# Side-chain choices in a minibinder against a bacterial endonuclease

The target is a bacterial endonuclease.

Target sequence: MKQYYVYILCSKRNGTLYTGVTSNLIKRVYEHKNKLSDSFTKAYDVNNLVWYELHQTAESAIAREKQIKKWERKWKLKLIEEHNPEWNDLYDHICENSGFPFSRE

Starting binder sequence: SIETMLTFLMVQIHNLQKMIRRLGRRLKRLEGKGEDPKEQKRIRKLIKMNKKMLKMNQKMEPILFKLD

Structure prediction before any mutation:
């Protein structure tokens, strides 16, 4: 079953926010971090993954993305801080849970 | 698939960067305390090796992007 993600990037705690949708979250965040994406996130260093949400359909993810984009900033901050109060970059977490092996030896 | 291979490469790059940072923090602590010069030397060699592997993986990334 194909999975879709709505996500929020930030430049820093309480910094610039960017909302997007993708079917490959690791690849998408990697592109943002390596400035292989749109010029907005590149120019403002908006590349820390601070929130994401799994959706079973593209339609559900797109509707959710549009809803979040219309929110006032304070509601976006509340959404992030509900489960990520420290504004940790979640990229490490999704890479660890990818199922790809990594040898440390 | 090329997308799967590219995703795997991206995860490997991330993990190598993480390892280099962890080794760097440990080295900084040992240097600051003036402790265990043999371990400091071992860590420096490990950082060098991981940086070489990182560069090799990073060179493959644009090649896979063009194929994707």
């Amino acid at each position: 079953m194909k999975q879709y993600y709505v996500y929020i990037l930030c430049s820093k705690r309480n910094g610039t926010l960017y909302t997007g949708v993708t079917s490959n979250l690791i690849k998408r965040v990697y592109e943002h971090k390596n400035k292989l994406s749109d010029s907005f996130t590149k120019a403002y260093d908006v590349n820390n993954l601070v929130w994401y949400e799994l959706h079973q359909t593209a339609e559900s993810a797109i509707a959710r993305e549009k809803q979040i984009k219309k929110w006032e900033r304070k509601w976006k901050l509340k959404l992030i801080e509900e489960h990520n109060p420290e504004w940790n970059d979640l990229y490490d977490h999704i890479c660890e849970n990818s199922g790809f092996p990594f040898s440390r030896e | 698939s090329i997308e799967t291979m590219l995703t795997f490469l991206m995860v490997q790059i991330h993990n190598l960067q993480k390892m280099i940072r962890r080794l760097g923090r440990r080295l900084k602590r040992l240097e600051g305390k003036g402790e265990d010069p043999k371990e400091q030397k071992r860590i420096r060699k490990l950082i060098k090796m991981n940086k070489k592997m990182l560069k090799m993986n990073q060179k493959m990334e644009p090649i896979l992007f063009k194929l994707d």

All structures and binding outcomes described here are computed predictions, not measurements.

## The binder's first helix and C-terminal end

Variant 1 combines p.Leu6Lys and p.Ile13Met in the binder's first helix. In the starting design, which is the first incumbent, Leu6 rests against the target's Lys27 and Ile13 against its Tyr30. The pair is predicted to diminish binding greatly. No reliable complex emerges, so the new contacts are unknown. A lysine placed beside target Lys27 could be repelled, but the effects of the two mutations cannot be separated.

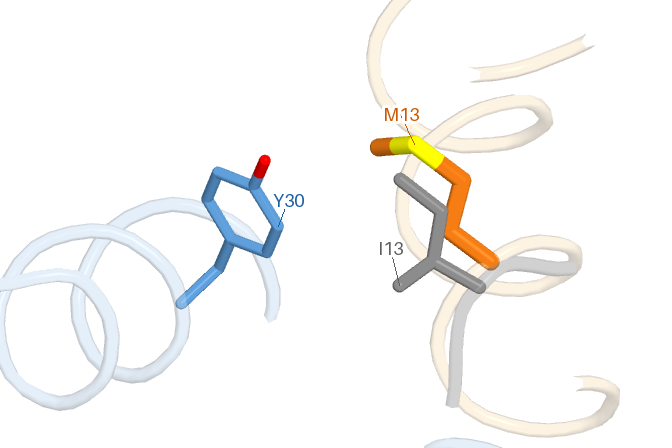
The p.Ile13Met mutation beside target Tyr30, with the old side chain in gray, the new one in orange and target residues in blue. Here and below, any dashes link polar atoms that lie close in one sampled model; the description keeps to bonds found in a majority of the models.

Variant 2 carries p.Phe8Leu and p.Asp68Arg. Binder Phe8 lies against target Phe100, while Asp68, at the binder's C terminus, forms a salt bridge with target Lys27. This variant is predicted to bind far more weakly, and its position on the target is uncertain. Losing an aromatic contact and reversing the charge that faces Lys27 are both plausible causes.

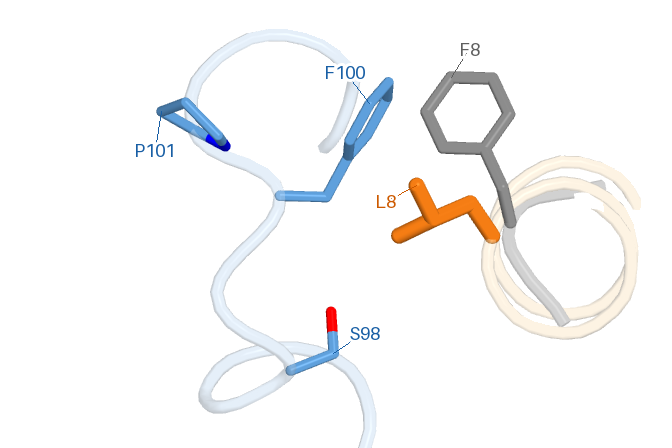
The p.Phe8Leu mutation with target Ser98, Phe100 and Pro101.

Variant 3 introduces p.Lys18Glu and p.Met19Glu. Binder Lys18 forms salt bridges with target Asp92 and Glu96, whereas Met19 only grazes target Arg104. The change is computed to be highly unfavorable. There is no dependable structure to inspect, but Glu18 would presumably turn attraction to two carboxylates into repulsion.

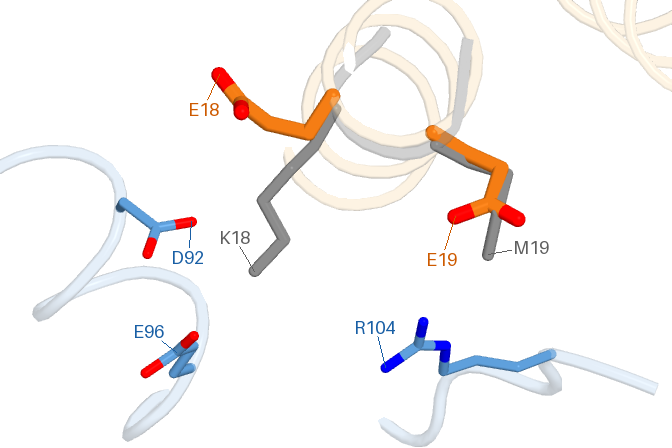
The p.Lys18Glu and p.Met19Glu mutations, superimposed on the incumbent's pose, with target Asp92, Glu96 and Arg104.

Variant 4 has only p.Lys18Arg, which replaces the same partner of target Asp92 and Glu96 with another cation. It is predicted to impair binding. The model leaves the arginine's contacts unresolved, but the result suggests that charge alone is insufficient here. Lysine's compact ammonium group may fit the site better than a broad guanidinium group.

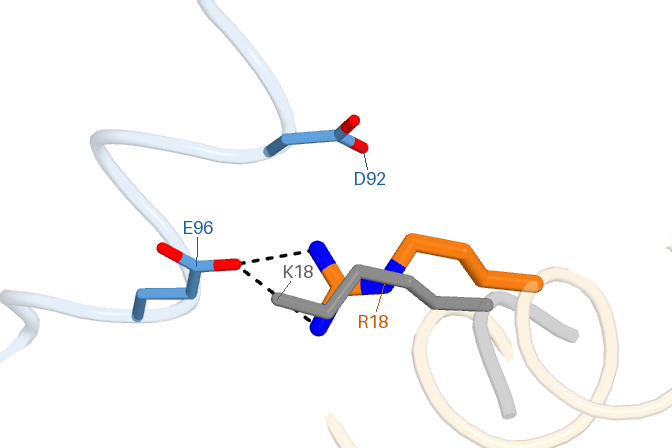
The p.Lys18Arg mutation with target Asp92 and Glu96.

Variant 5 pairs p.Phe8Leu with p.Met19Gln, altering the ring that meets target Phe100 and the methionine at the edge of target Arg104. Weaker binding is predicted. Neither new side chain keeps a consistent hold on the target. Because Phe8 has the more substantial contact to lose, its replacement is the likelier cause, although this variant does not isolate it.

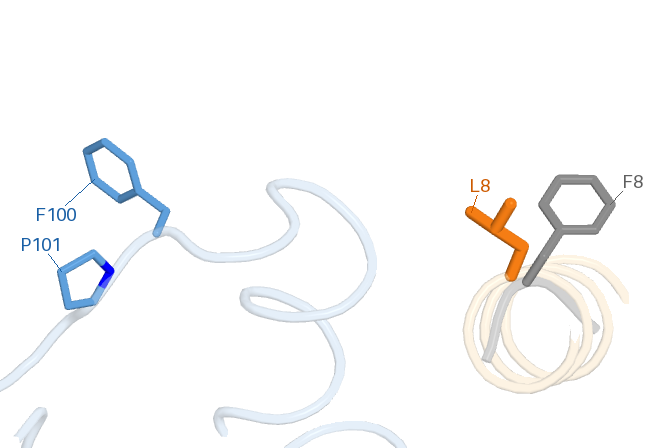
The p.Phe8Leu mutation with target Phe100 and Pro101.

Variant 6 makes the mutation p.Val11Trp, at a valine that nestles against target Ile26 and Cys95. This is computed to be strongly unfavorable, and the binder cannot be placed with any certainty. A likely explanation is that the space occupied by a small branched side chain cannot accept an indole ring.

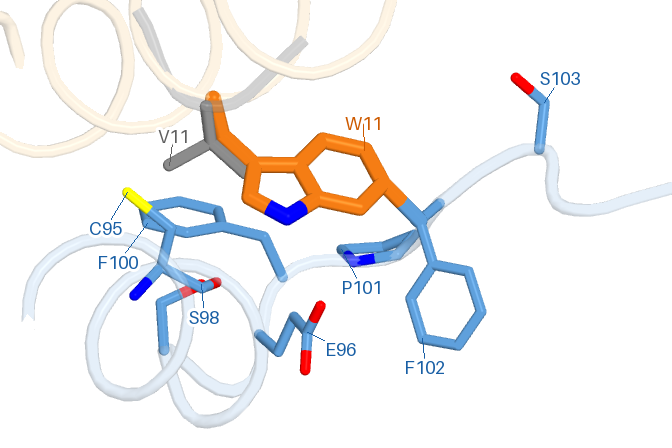
The p.Val11Trp mutation with nearby target residues, including Cys95, Glu96, Phe100 and Phe102.

## Around target Leu36, Asp92 and Glu96

Variant 7 brings p.Phe65Met to the binder's second helix, where the phenylalanine leans on target Glu31 and Leu36. It is predicted to improve binding and replaces the starting design as the incumbent. Met65 makes only glancing contact with target Lys27, Glu31 and Leu36, so added packing does not explain the gain. A flexible chain may simply be easier to accommodate here than a rigid ring.

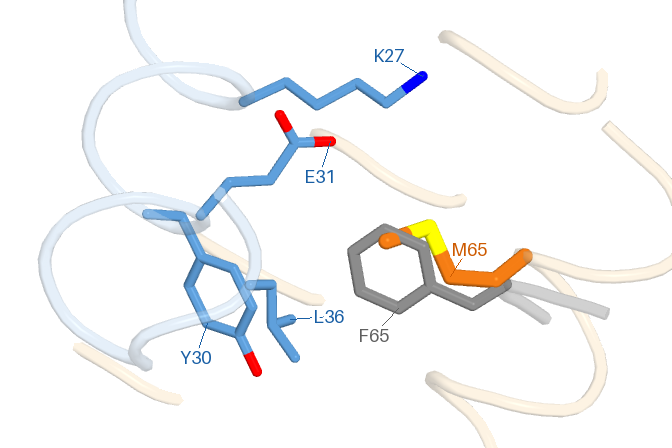
The p.Phe65Met mutation with target Lys27, Tyr30, Glu31 and Leu36.

Variant 8 adds p.His14Tyr and p.Met19Arg. Binder His14 sits against target Tyr91, Asp92 and Cys95 and hydrogen-bonds to Asp92; in this incumbent, Met19 touches target Glu105. The variant is predicted to bind more tightly, and both mutations are carried forward.

Tyr14 preserves the histidine's contacts and also reaches target Glu96, with which it forms a hydrogen bond. Arg19 lies along target Phe102 and Glu105 and hydrogen-bonds to the backbone of Ser103. Elsewhere, binder Leu16 meets target Phe102 and binder Glu61 gains a hydrogen bond to target Tyr30, while binder Val11 and Lys18 lose their contacts with Cys95 and Asp92, respectively. The reach of the two new hydrogen-bond donors probably outweighs these losses, though neither can be credited alone.

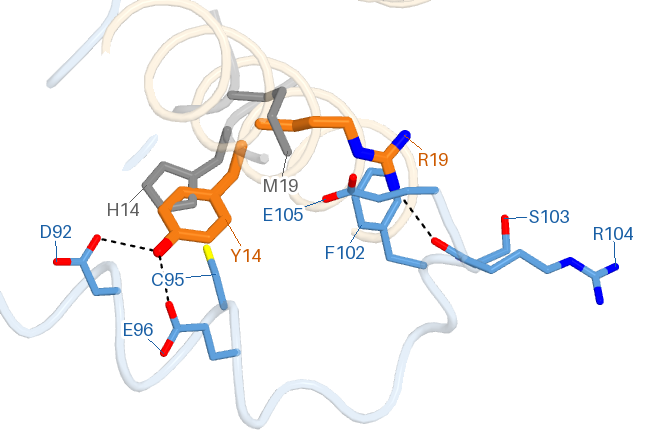
The p.His14Tyr and p.Met19Arg mutations with target Asp92, Cys95, Glu96 and Phe102 through Glu105.

## The target's C-terminal loop and Tyr30

Variant 9 consists of p.Phe8Ile and p.Arg19Phe. Binder Phe8 now contacts both Phe100 and Pro101 of the target, and Arg19 engages Phe102, Ser103 and Glu105 in the same loop. Together the mutations are predicted to impair binding severely. Ile8 retains only Phe100, and Phe19, whose side chain cannot donate a hydrogen bond, merely brushes Glu105. Binder Val11 and Lys18 recover their earlier contacts, but Thr4 loses target Phe100, and Tyr14 loses target Cys95 and its hydrogen bond to Glu96. The grip on the loop appears to loosen at both ends.

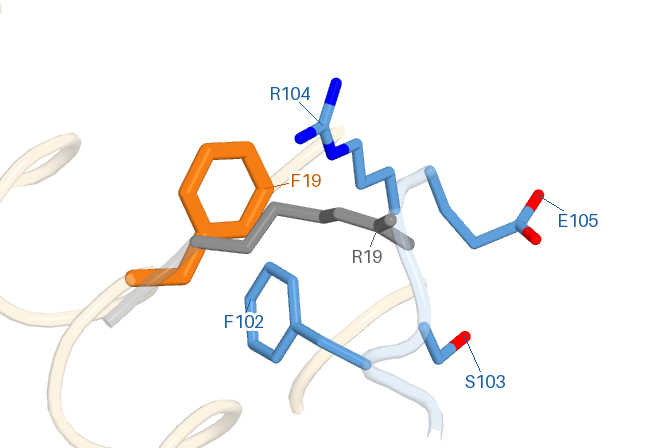
The p.Arg19Phe mutation with target Phe102, Ser103, Arg104 and Glu105.

Variant 10 contains p.Met10Val, at a methionine that spans target Lys27 and Tyr30. Much weaker binding is predicted. Val10 reaches only Tyr30; in addition, binder Glu61 loses its hydrogen bond to that tyrosine and binder Phe8 parts from target Pro101. Valine is probably too short for the site, and its β-branching is also less suited to a helix.

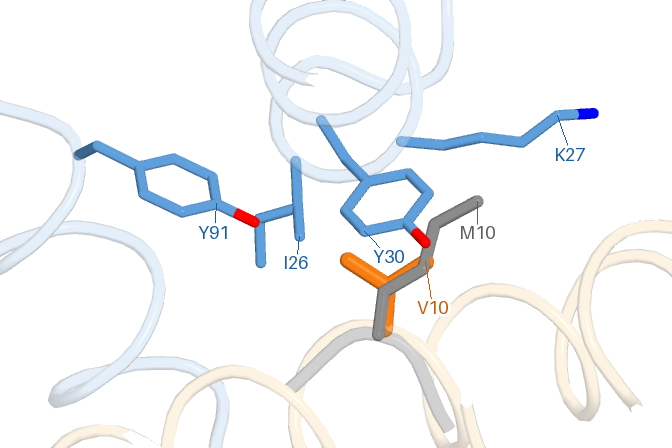
The p.Met10Val mutation with target Ile26, Lys27, Tyr30 and Tyr91.

Variant 11 joins p.Leu46Arg and p.Glu61Val in the second helix. Leu46 has no persistent partner on the target, while Glu61 both touches and hydrogen-bonds to target Tyr30. The combination is predicted to boost binding and becomes the incumbent. Val61 stays against Tyr30 without the hydrogen bond, and Arg46 makes no lasting target contact. Binder Met65 settles onto target Leu36 as binder Leu6 eases away from Lys27. Valine may cover the tyrosine ring without the cost of desolvating a carboxylate, but an indirect contribution from Arg46 cannot be excluded.

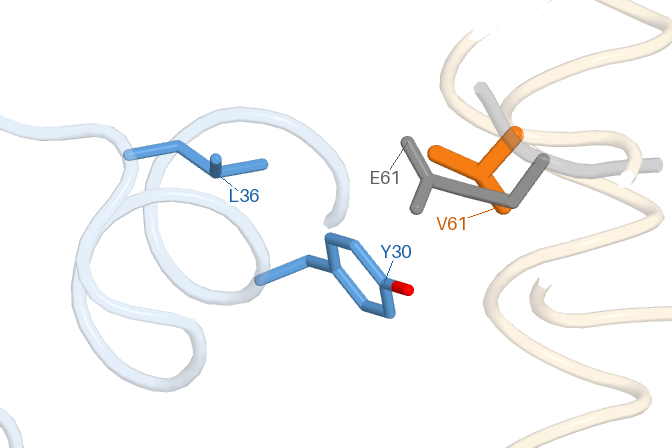
The p.Glu61Val mutation with target Tyr30 and Leu36.

## Around target Asn24, Lys27 and Phe100

Variant 12 introduces p.Thr7Arg. The threonine hydrogen-bonds to target Asn24 and fits against Ile26 and Phe100. The mutation is computed to be very unfavorable. Arg7 keeps only the Ile26 contact, and binder Thr4, Val11 and Leu16 lose touch with target Phe100, Ile26 and Phe102, respectively. Losses spread over several helical turns suggest that the long, charged side chain disturbs the seating of the whole helix.

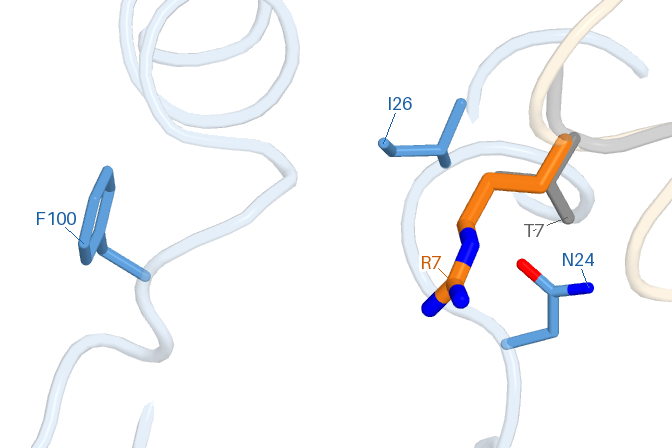
The p.Thr7Arg mutation with target Asn24, Ile26 and Phe100.

Variant 13 combines p.Leu6Phe and p.Phe8Asp. In the incumbent, Leu6 only skims target Lys27, whereas Phe8 rests on target Phe100 and Pro101. The variant is predicted to bind much more weakly and yields no trustworthy arrangement of the two chains. A carboxylate would be a poor partner for those nonpolar rings, which fits the other replacements of Phe8, although the added bulk at position 6 may also matter.

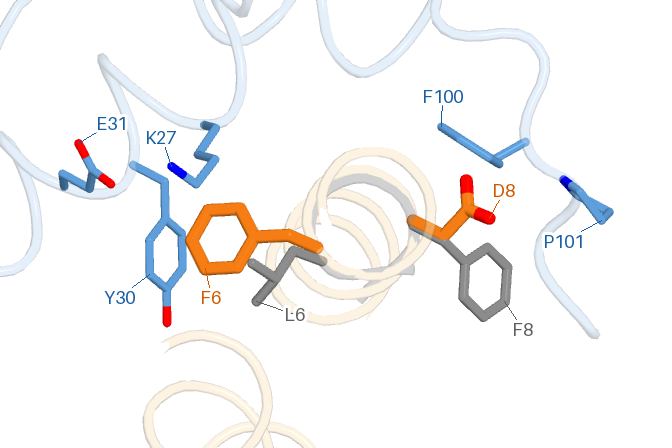
The p.Phe8Asp and p.Leu6Phe mutations, superimposed on the incumbent's pose, with target Lys27, Tyr30, Glu31, Phe100 and Pro101.

## The rim of the interface

Variant 14 carries p.Met49Tyr and p.Asn50Arg. Both positions face target Glu105, which Met49 contacts firmly and Asn50 only lightly. The pair is predicted to diminish binding. Tyr49 finds no stable partner, and Arg50 places its positive charge near target Arg104. Binder Leu16 and Arg19 both lose target Phe102, and the hydrogen bond to Ser103 disappears. Charge repulsion may displace the loop, with the loss of the methionine contact possibly adding to the cost.

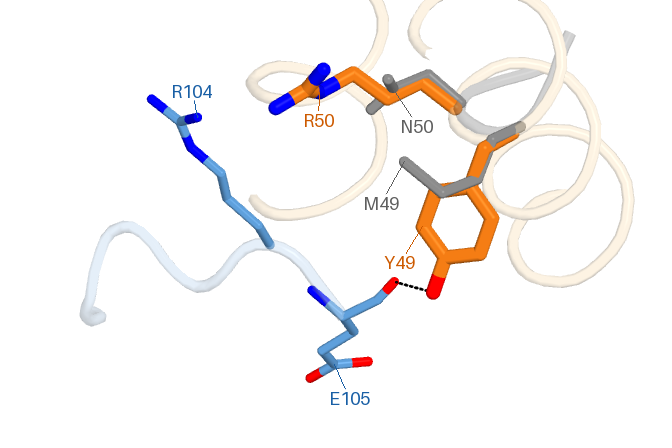
The p.Asn50Arg and p.Met49Tyr mutations with target Arg104 and Glu105.

Variant 15 makes the mutation p.Gln12Phe, at a glutamine in marginal contact with target Pro101 and Phe102. Predicted binding is essentially unchanged, so the incumbent stays. Phe12 lies against Phe102, but binder Arg19 no longer rests on target Glu105, and the gain and loss may cancel.

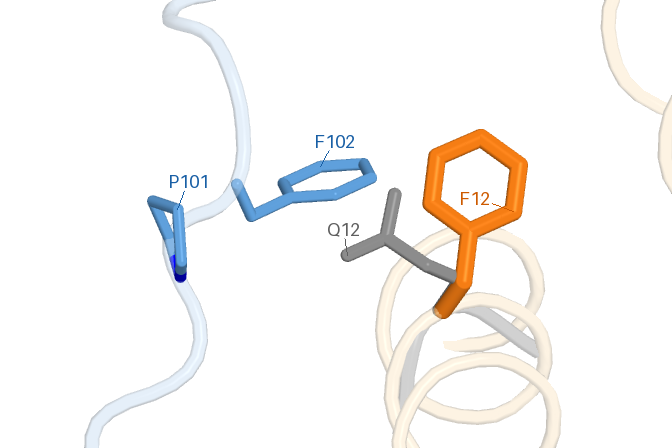
The p.Gln12Phe mutation with target Pro101 and Phe102.

Variant 16 has p.Thr4Trp, at a threonine that touches target Phe100. The mutation is computed to be about neutral and is not retained. Trp4 contacts the same phenylalanine and gains no other partner. Near the end of the helix, much of the extra bulk probably remains in solvent.

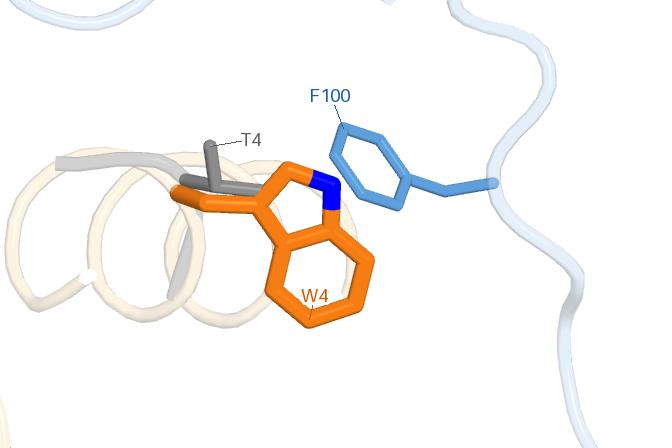
The p.Thr4Trp mutation with target Phe100.

Variant 17 pairs p.Glu3Val with p.Lys18Arg. Binder Glu3 lies against target Asn24 and hydrogen-bonds to it, and Lys18 forms a salt bridge with target Glu96. The mutations are predicted to impair binding sharply, and no well-defined complex results. Valine's side chain cannot form the Asn24 hydrogen bond, which may compound the penalty predicted for p.Lys18Arg alone. That earlier test has a different background, however, so each mutation's share is uncertain.

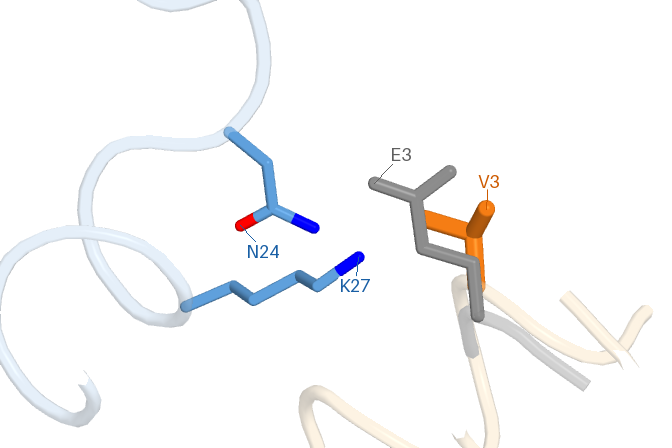
The p.Glu3Val mutation with target Asn24 and Lys27.

## The interface as a whole

The best design is variant 11, which carries p.His14Tyr, p.Met19Arg, p.Leu46Arg, p.Glu61Val and p.Phe65Met. It is predicted to bind far more tightly than the starting design, and its interface is modelled with confidence.

Final binder sequence: SIETMLTFLMVQIYNLQKRIRRLGRRLKRLEGKGEDPKEQKRIRKRIKMNKKMLKMNQKMVPILMKLD

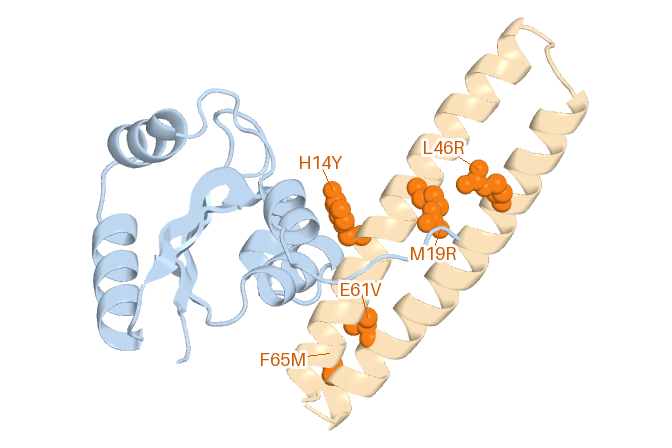
The final complex, with the target in pale blue, the binder in pale orange and side chains that differ from the start as orange spheres.

The predictions favor a binder whose first helix carries most of the interface with closely fitted side chains. Single mutations give the clearest support for a small, hydrogen-bonding Thr7 at target Asn24, a long, nonpolar Met10 across target Lys27 and Tyr30, a compact Val11 at target Ile26, and Lys18, rather than arginine, at target Glu96. Paired mutations point, less directly, to an aromatic Phe8 on target Phe100 and Pro101, and to long hydrogen-bond donors at positions 14 and 19: tyrosine for target Asp92 and Glu96, and arginine for the loop around Ser103.

On the second helix, the predictions favor methionine over phenylalanine at position 65, beside target Glu31 and Leu36. Val61 on target Tyr30 is also favored, though tested only with Arg46. Binder Glu3, Met49 and Asp68 supply outer contacts that appear worth preserving, while positions 4 and 12 accept aromatic rings without predicted benefit.

The predictions argue against bulky side chains at positions 7 and 11, a short one at position 10 and loss of the ring at position 8. They also suggest avoiding like charges across the interface, whether acids facing target Asp92 and Glu96 or bases facing target Lys27 and Arg104.